# Tuning a nanobody against a cupredoxin domain

The target was a cupredoxin domain-containing protein from an uncultured Tolumonas species, possibly just one domain of the full protein.

Target sequence: MKSALFALSLVIATSMFSSGCYSKETMDSPPQKANTSPATMNTTSMMNVSIMGFAFNPENVTVKMGSSITWTNQDRAPHTITSDDGSWDSGKIMQNGKYTHKFDKAGTFTYYCAVHPSMKGTIIVTP

The binder was a nanobody of 117 residues.

Starting sequence: QVQLVESGGGLVQSGDSLRLSCTASGRTYSIKSMGWYRQAPGKRRELVADINRFGNTSYADSVKGRFTISRDNTKDTVYLQMNSLKPEDTAVYYCNALTLERNYDYWGKGTQVTVSS

Modelled complex:
């Protein structure tokens, strides 16, 4: 029994020990002023749903009639937002892709991913 | 039931074009979308392009601007026009159809595309 383990780990750690290379904390601090959101609420409301972990997050959403919802796919797998009643469908959304749908009628609208049908969501649209 | 038959694969040189077709038969009314996946040896199968019944299309980033998916509804056929082919496009290309049955999609047998330098 011979354990000749050749770990060829050539780590060229040119770690410049630049400890303290930026000399001072210039407190040029970025208190950004005006990071007050612009008052965009005079326009159509936008709600965001994230597709992540093979789920819609949040799964249940309530919005007012006339609002838009934007889905963003954060998974590597393609997903769809497919209405159960068959009236709308995003098509396949690739990673980082988006789909926006405006809800102009009050009611309850359920949907799912057609690629992964156990993924489901609900939109409640109030008058 | 849906059956899918691909055609149009082959061996070409870098920079060439190919056009793949996929014809669906059977219960084609139930199809929500059709498209193309590809798999190179030792790699994961990946979505290349898709078109649904509303005309929404999607493309992998690696093929945008070079590949175009289209549909001829009178023949239940989708096409993949592949321009400016590169060796990294070499793969088996599979037609896929998503249907109204939520737990079912359908696959063709695949067609080989080989792009030599």
């Amino acid at each position: 029994m011979k354990s000749a383990l050749f770990a060829l780990s050539l780590v060229i750690a040119t770690s410049m020990f630049s400890s303290g290379c930026y000399s001072k904390e210039t407190m040029d601090s970025p208190p950004q002023k005006a990071n007050t959101s612009p008052a965009t609420m005079n326009t159509t409301s936008m709600m965001n749903v994230s597709i992540m972990g093979f789920a819609f997050n949040p799964e249940n959403v309530t919005v007012k009639m006339g609002s838009s919802i934007t889905w963003t796919n954060q998974d590597r797998a393609p997903h769809t937002i497919t209405s159960d009643d068959g009236s709308w469908d995003s098509g396949k959304i690739m990673q980082n892709g988006k789909y926006t749908h405006k809800f102009d009628k009050a009611g309850t609208f359920t949907y799912y991913c057609a690629v992964h049908p156990s993924m489901k969501g609900t939109i409640i649209v109030t008058p | 039931q849906v059956q899918l038959v691909e055609s149009g694969g082959g061996l070409v040189q870098s920079g060439d074009s190919l056009r793949l077709s996929c014809t669906a038969s059977g219960r084609t009314y139930s199809i929500k979308s059709m498209g193309w996946y590809r798999q190179a040896p030792g790699k994961r199968r990946e979505l290349v392009a898709d078109i649904n019944r509303f005309g929404n299309t999607s493309y992998a980033d690696s093929v945008k601007g070079r590949f175009t998916i289209s549909r001829d509804n009178t023949k239940d056929t989708v096409y993949l026009q592949m321009n400016s082919l590169k060796p990294e496009d070499t793969a088996v290309y599979y037609c896929n159809a998503l249907t109204l049955e939520r737990n079912y999609d359908y696959w063709g047998k695949g067609t080989q595309v080989t792009v030599s330098s």

The site consisted mostly of loops, centred on the target's stretch from Gly86 to Met94, which offered exposed backbone, an acidic Asp89 and a basic Lys92. The nanobody met it with all three binding loops (CDR1, CDR2 and CDR3) and part of its framework.

Every structure and effect below comes from computer prediction, not measurement. All mutations were in the binder, and each variant was built on and compared with the current lead, initially the starting design. Residues are numbered sequentially along each chain, not by an antibody scheme.

## 1. Positions 53 and 56

Arginine 53 to glutamine, with asparagine 56 to aspartate, was predicted to disfavor complex formation strongly. In the current lead, these CDR2 residues hydrogen-bonded to the backbone of target Gly86 and Asp89, respectively, and Asn56 lay against target Ser90. The variant had no reliable pose. Adding negative charge near the target's Asp89 may have hurt, but the two mutations could not be separated.

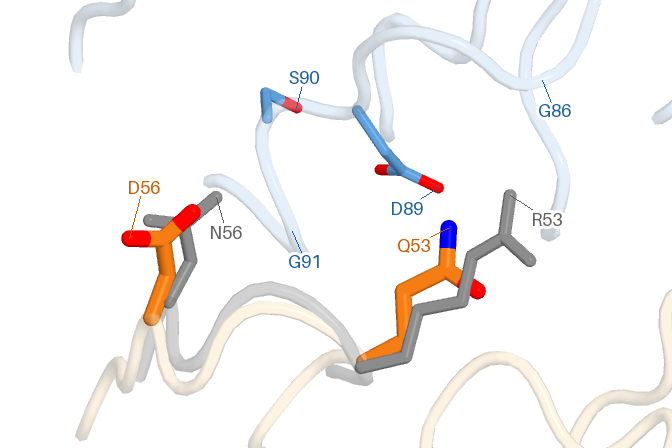
Arginine 53 to glutamine and asparagine 56 to aspartate, overlaid on the earlier pose near target Gly86, Asp89 and Ser90, with old side chains gray, new ones orange and target residues blue. These views use one predicted model apiece and draw its polar contacts as dashes; the text follows the consensus of the predictions, so the two can differ.

## 2. Position 50

Aspartate 50 to alanine severely impaired predicted binding. Asp50, in CDR2, had rested against target Lys92 and formed a salt bridge with it. Alanine has neither charge nor a polar side chain, and the model could no longer place the binder with confidence, suggesting that this region needed a polar partner.

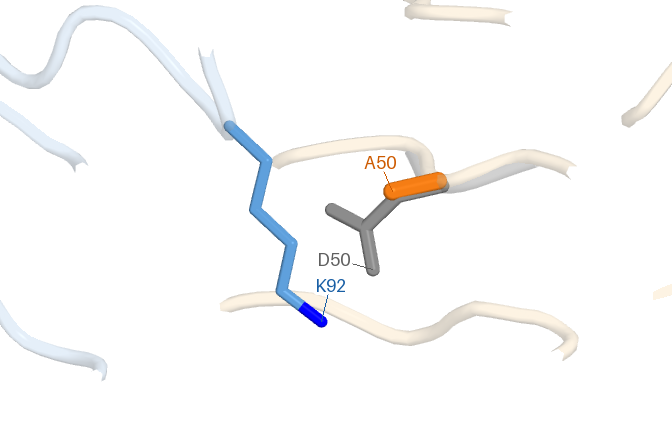
Aspartate 50 to alanine, overlaid on the earlier pose beside target Lys92.

## 3. Position 50 again

For aspartate 50 to serine, the model expected binding to fall sharply. Again no dependable pose emerged. Serine can hydrogen-bond, but it is shorter than aspartate and uncharged. Taken with the alanine variant, this implied that polarity alone was insufficient and that target Lys92 called for the carboxylate's charge or reach.

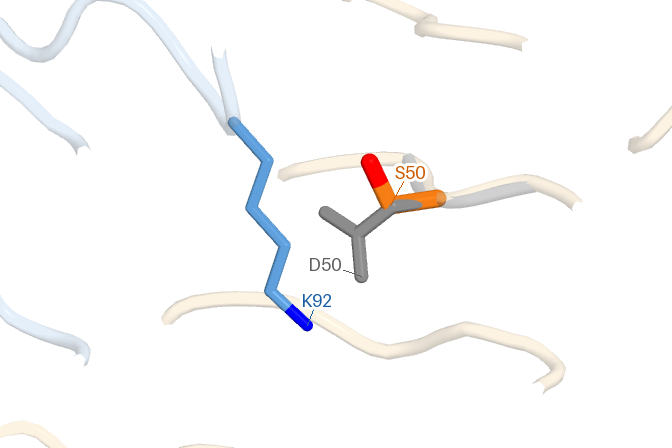
Aspartate 50 to serine, overlaid on the earlier pose beside target Lys92.

## 4. Positions 52, 54 and 102

The predicted effect of asparagine 52 to leucine, phenylalanine 54 to valine and arginine 102 to glycine was to reduce binding greatly. In CDR2, Asn52 had hydrogen-bonded to the target's Asp89 backbone, while Phe54 covered target Ser87, Trp88 and Asp89. In CDR3, Arg102 had formed a salt bridge with target Asp84 and touched Tyr112 and Pro117, though near the like-charged Lys120.

The variant's placement was uncertain. It gave up a polar group, an aromatic ring and a charge at once, so no single loss could be blamed.

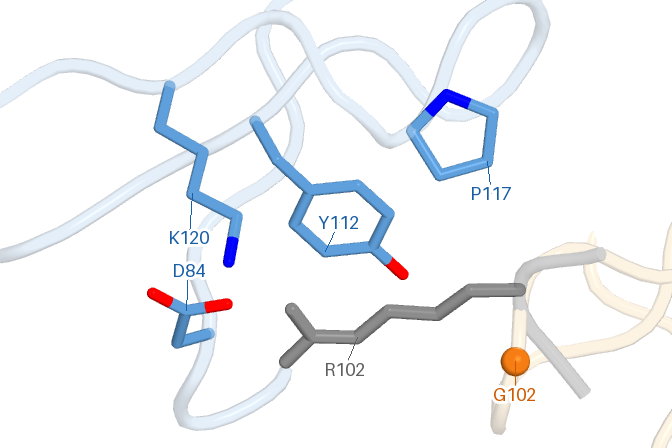
Arginine 102 to glycine, overlaid on the earlier pose near target Asp84, Tyr112, Pro117 and Lys120.

## 5. Positions 53 and 54

Think of arginine 53 to lysine, with phenylalanine 54 to isoleucine, as a large predicted downgrade to binding. No convincing pose was found, although the mutations preserved positive charge and hydrophobicity, respectively. Lysine may have failed to reproduce arginine's bond to target Gly86, or branched isoleucine may have fitted the target's Ser87 to Asp89 stretch less well than a flat ring.

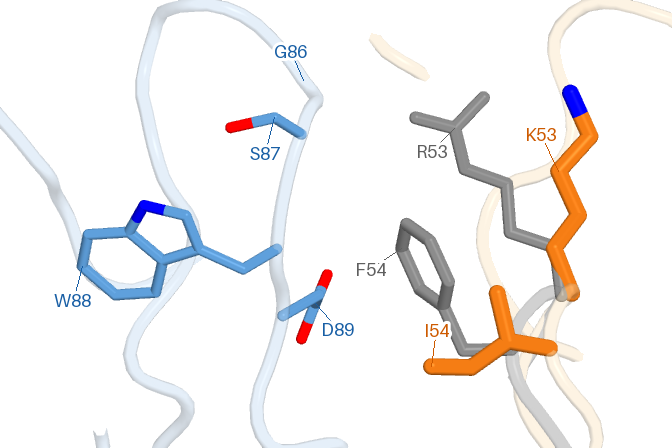
Arginine 53 to lysine and phenylalanine 54 to isoleucine, overlaid on the earlier pose near target Gly86, Ser87, Trp88 and Asp89.

## 6. Positions 56 and 58

Asparagine 56 to glutamine, with serine 58 to alanine, was computed to make complex formation far less favorable. These CDR2 residues had hydrogen-bonded to the backbone of target Asp89 and Lys92, respectively, and the model settled on no pose for the variant. Backbone hydrogen bonds need precise geometry, so lengthening one side chain or removing the other's hydroxyl could each have been costly.

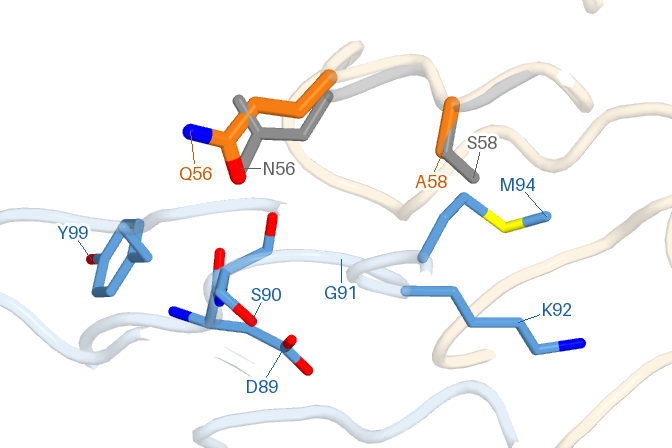
Asparagine 56 to glutamine and serine 58 to alanine, overlaid on the earlier pose near target Asp89, Ser90, Lys92 and Met94.

## 7. Position 52

Asparagine 52 to serine was predicted to improve binding substantially, and this variant became the current lead. Serine kept the hydrogen bond to the target's Asp89 backbone, but the pose shifted. Binder Asp50 exchanged its salt bridge with target Lys92 for a bond to that residue's backbone. Binder Asn56 moved its backbone bond from target Asp89 to Ser90 and gained contact with Tyr99, while binder Leu98 lost contact with target Ala114.

The shorter side chain plausibly let CDR2 settle more snugly along the target loop. Asp50's salt bridge, at least, appeared dispensable in this pose.

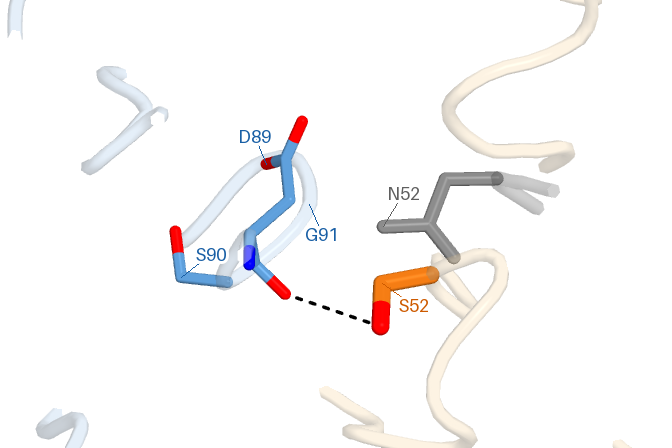
Asparagine 52 to serine beside target Asp89, Ser90 and Gly91.

## 8. Positions 32 and 103

For lysine 32 to tyrosine, with asparagine 103 to isoleucine, the model expected a steep fall in binding. Lys32, in CDR1, had hydrogen-bonded to target Tyr112. Tyrosine instead lay against target Thr80, Thr82, Asp89 and Gly91, bonding to Thr82 and the Gly91 backbone. In CDR3, Asn103 had only grazed target Tyr112, Ala114 and Pro117, whereas isoleucine packed against Pro117.

The pose shifted, binder Arg53 gained a salt bridge with target Asp89, and binder Ser52 switched from that residue's backbone to its side chain. The new contacts evidently did not compensate, perhaps because CDR2 was displaced.

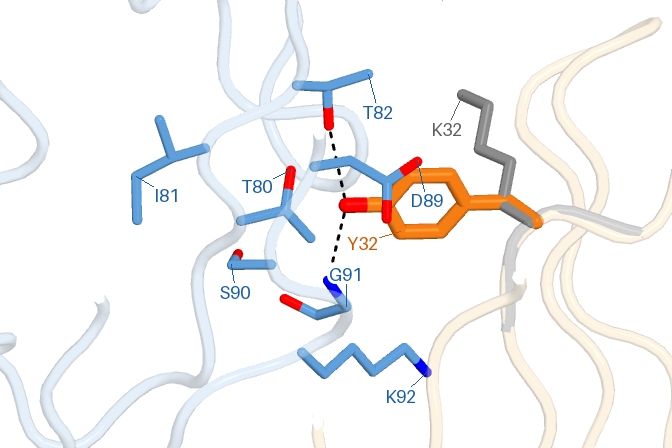
Lysine 32 to tyrosine near target Thr80, Thr82, Asp89 and Gly91, with the old binder overlaid on the new pose.

## 9. Positions 32 and 54

What lysine 32 to alanine and phenylalanine 54 to serine did to predicted binding was reduce it greatly. Ala32 lost the bond to target Tyr112 and only brushed Asp89. Ser54 bonded to the target's Asp89 backbone but gave up the ring's broad contact with Ser87, Trp88 and Asp89, and the pose moved. One new hydrogen bond seemed a poor exchange for the combined losses.

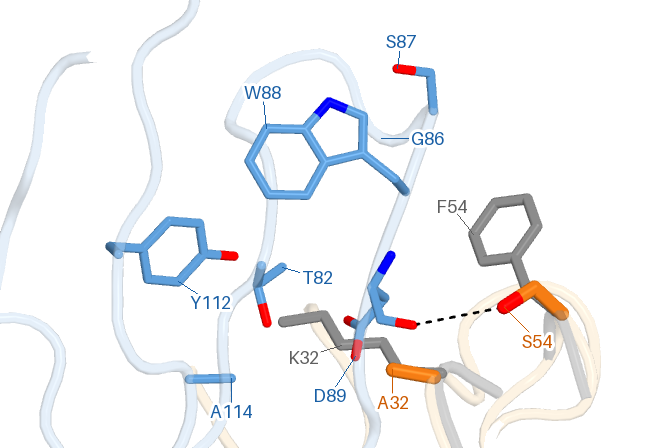
Lysine 32 to alanine and phenylalanine 54 to serine near target Ser87, Trp88, Asp89 and Tyr112.

## 10. Positions 57 and 102

Think of threonine 57 to lysine, with arginine 102 to tyrosine, as roughly neutral for predicted binding. Neither Thr57 in CDR2 nor Arg102, which no longer held its starting contacts, engaged the target consistently, and nor did their replacements. Binder Ser58 lost the bond it now made to the target's Met94 backbone, without evident cost. The current lead was kept.

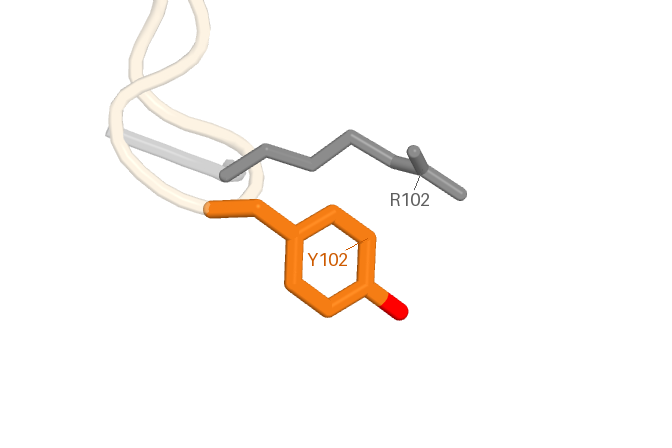
Arginine 102 to tyrosine, with no target residue close enough to draw.

## 11. Positions 32 and 58

Lysine 32 to phenylalanine, with serine 58 to tryptophan, was expected to disfavor complex formation heavily. The variant could not be placed reliably. Phenylalanine could not replace lysine's hydrogen bond to target Tyr112. Ser58 had sat against target Ile93 while bonding to the Met94 backbone, in a space perhaps too tight for tryptophan. Either mutation might have been responsible.

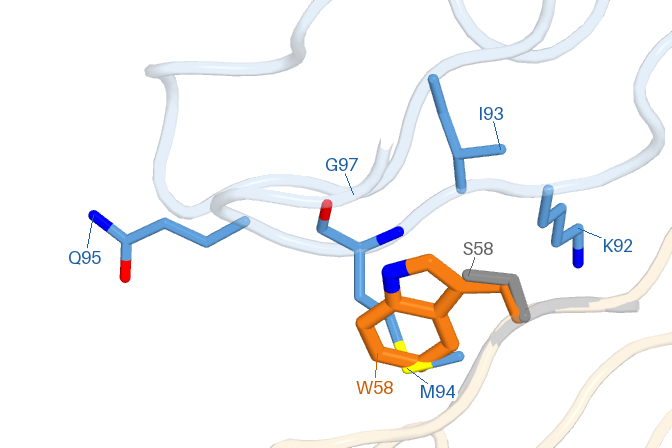
Serine 58 to tryptophan, overlaid on the earlier pose near target Lys92, Ile93 and Met94.

## 12. Positions 32, 100 and 102

Lysine 32 to arginine, leucine 100 to arginine and arginine 102 to tyrosine were together predicted to improve binding, and all three were carried forward. Arg32 retained the hydrogen bond to target Tyr112 and added a salt bridge with Asp89, as arginine's broad, charged tip can serve two partners. CDR3 positions 100 and 102 made no lasting target contact before or after. That made Arg32 a plausible source of the gain, though it was never tested alone.

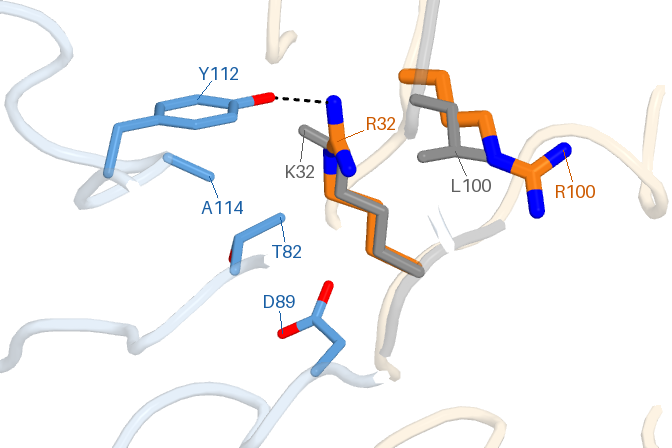
Lysine 32 to arginine and leucine 100 to arginine, shown with target Thr82, Asp89, Tyr112 and Ala114.

## 13. Positions 104 and 105

For tyrosine 104 to lysine, with aspartate 105 to glutamate, the model expected binding to rise, and this pair of CDR3 mutations entered the current lead. Position 104 had no stable target contact in either form, and both acids at 105 formed a salt bridge with target Lys92. Glutamate's extra length may have eased that pairing, but the contacts alone did not explain the gain.

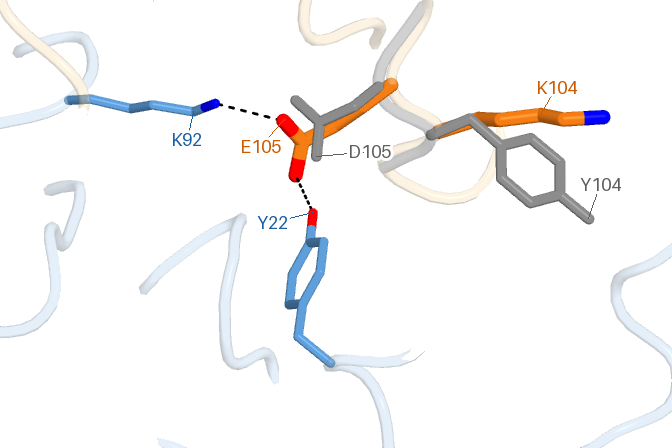
Tyrosine 104 to lysine and aspartate 105 to glutamate, shown with target Tyr22 and Lys92 and the old binder overlaid on the new pose.

## 14. Position 103

The predicted effect of asparagine 103 to tyrosine was to reduce binding. In the current lead, Asn103 hydrogen-bonded to target Tyr112 and nestled against Ala114. Tyrosine lost both contacts and leaned on target Pro117, as isoleucine had earlier. A compact polar side chain seemed to suit this spot better than a larger, more hydrophobic one.

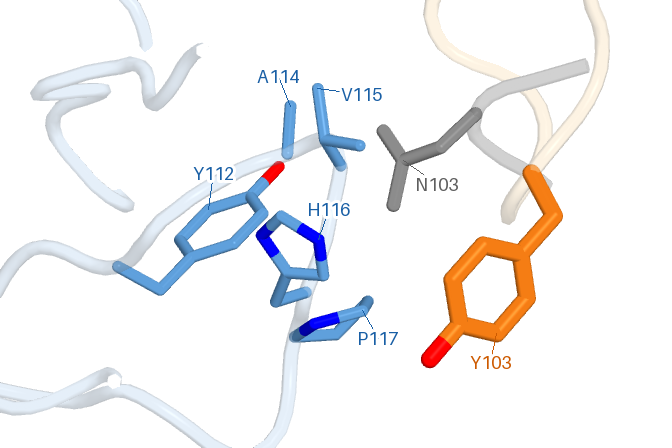
Asparagine 103 to tyrosine near target Tyr112, Ala114 and Pro117.

## 15. Positions 52, 53 and 58

Think of serine 52 to glutamate, arginine 53 to lysine and serine 58 to proline as a major downgrade to predicted binding. No trustworthy pose remained. Arg53 had only skimmed target Gly86, but the serines had bonded to the backbone of target Asp89 and Met94 and touched Ser90 and Ile93. Glutamate may have brought bulk and repulsion near Asp89, while proline lacks a hydroxyl and constrains the backbone. Their separate effects stayed unresolved.

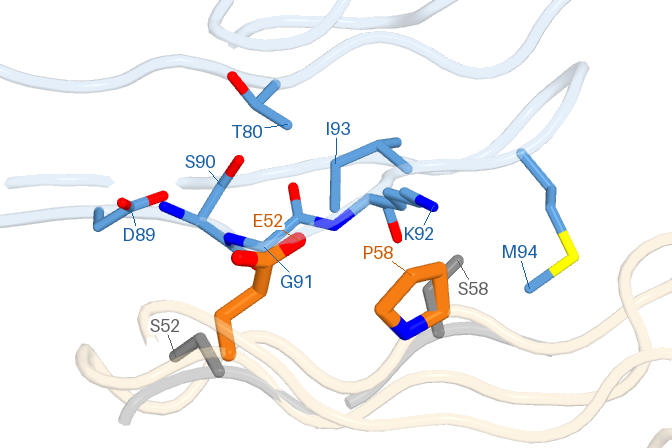
Serine 52 to glutamate and serine 58 to proline, overlaid on the earlier pose near target Asp89, Ser90, Ile93 and Met94.

## 16. Position 58

Serine 58 to alanine was predicted to disfavor complex formation by a wide margin. Alanine still touched target Ile93 but lost the hydrogen bond to the Met94 backbone. This lone mutation pointed to the hydroxyl as important. That particular bond may not be the whole explanation, since variant 10 lost it harmlessly while keeping serine.

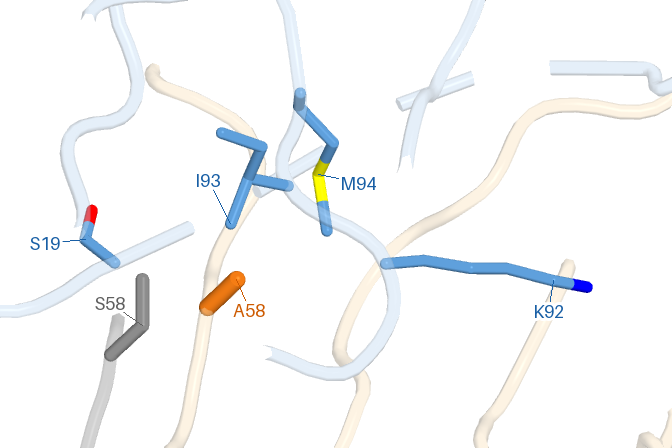
Serine 58 to alanine near target Lys92, Ile93 and Met94.

## 17. Positions 29 and 99

Tyrosine 29 to serine, with threonine 99 to valine, made little difference to predicted binding. Neither position, in CDR1 and CDR3 respectively, held a persistent target contact before or after, which may explain the tolerance. The current lead was retained.

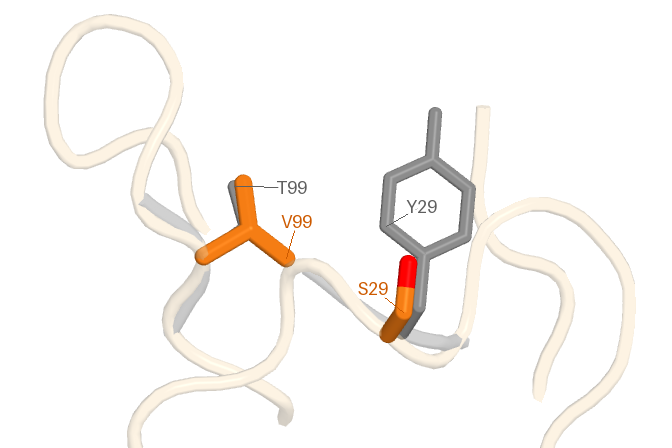
Tyrosine 29 to serine and threonine 99 to valine, with no target residue close enough to draw.

## What the target wants from a binder

The best design was variant 13, which carried Arg32, Ser52, Arg100, Tyr102, Lys104 and Glu105. Its interface was modelled with confidence, and its predicted binding was far better than that of the starting design.

Final sequence: QVQLVESGGGLVQSGDSLRLSCTASGRTYSIRSMGWYRQAPGKRRELVADISRFGNTSYADSVKGRFTISRDNTKDTVYLQMNSLKPEDTAVYYCNALTREYNKEYWGKGTQVTVSS

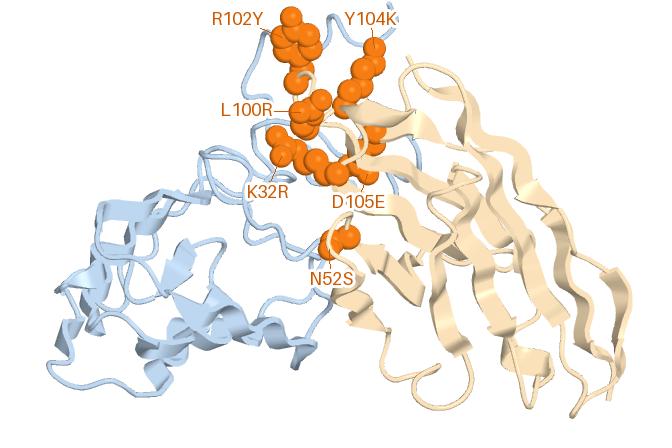
The whole final complex, with the target pale blue, the binder pale orange and side chains that differ from the start as orange spheres.

The predictions favored a polar pocket around target Lys92, built from binder Asp50 and Glu105 together with Tyr37 and Asn96. Binder Leu47 packed against target Pro78, Lys92 and Met94. Tyr37, Leu47 and Asn96 were never varied.

Along the target's exposed loop, the predictions favored compact hydrogen-bonding side chains: binder Ser52, Asn56 and Ser58, facing the backbone of Asp89, Ser90 and Met94. They also supported keeping the ring of binder Phe54 over target Ser87 to Asp89, a long positive Arg32 between target Asp89 and Tyr112, and a small polar Asn103 beside target Tyr112 and Ala114. The evidence at positions 32, 54 and 56 came only from combined mutations.

The clearest things to avoid were removing the carboxylate at binder position 50, removing the hydroxyl at 58 and placing a bulky ring at 103. Variants with aromatics at 32, longer side chains at 52 or replacements for Phe54 also fared poorly in the predictions, though always alongside other mutations.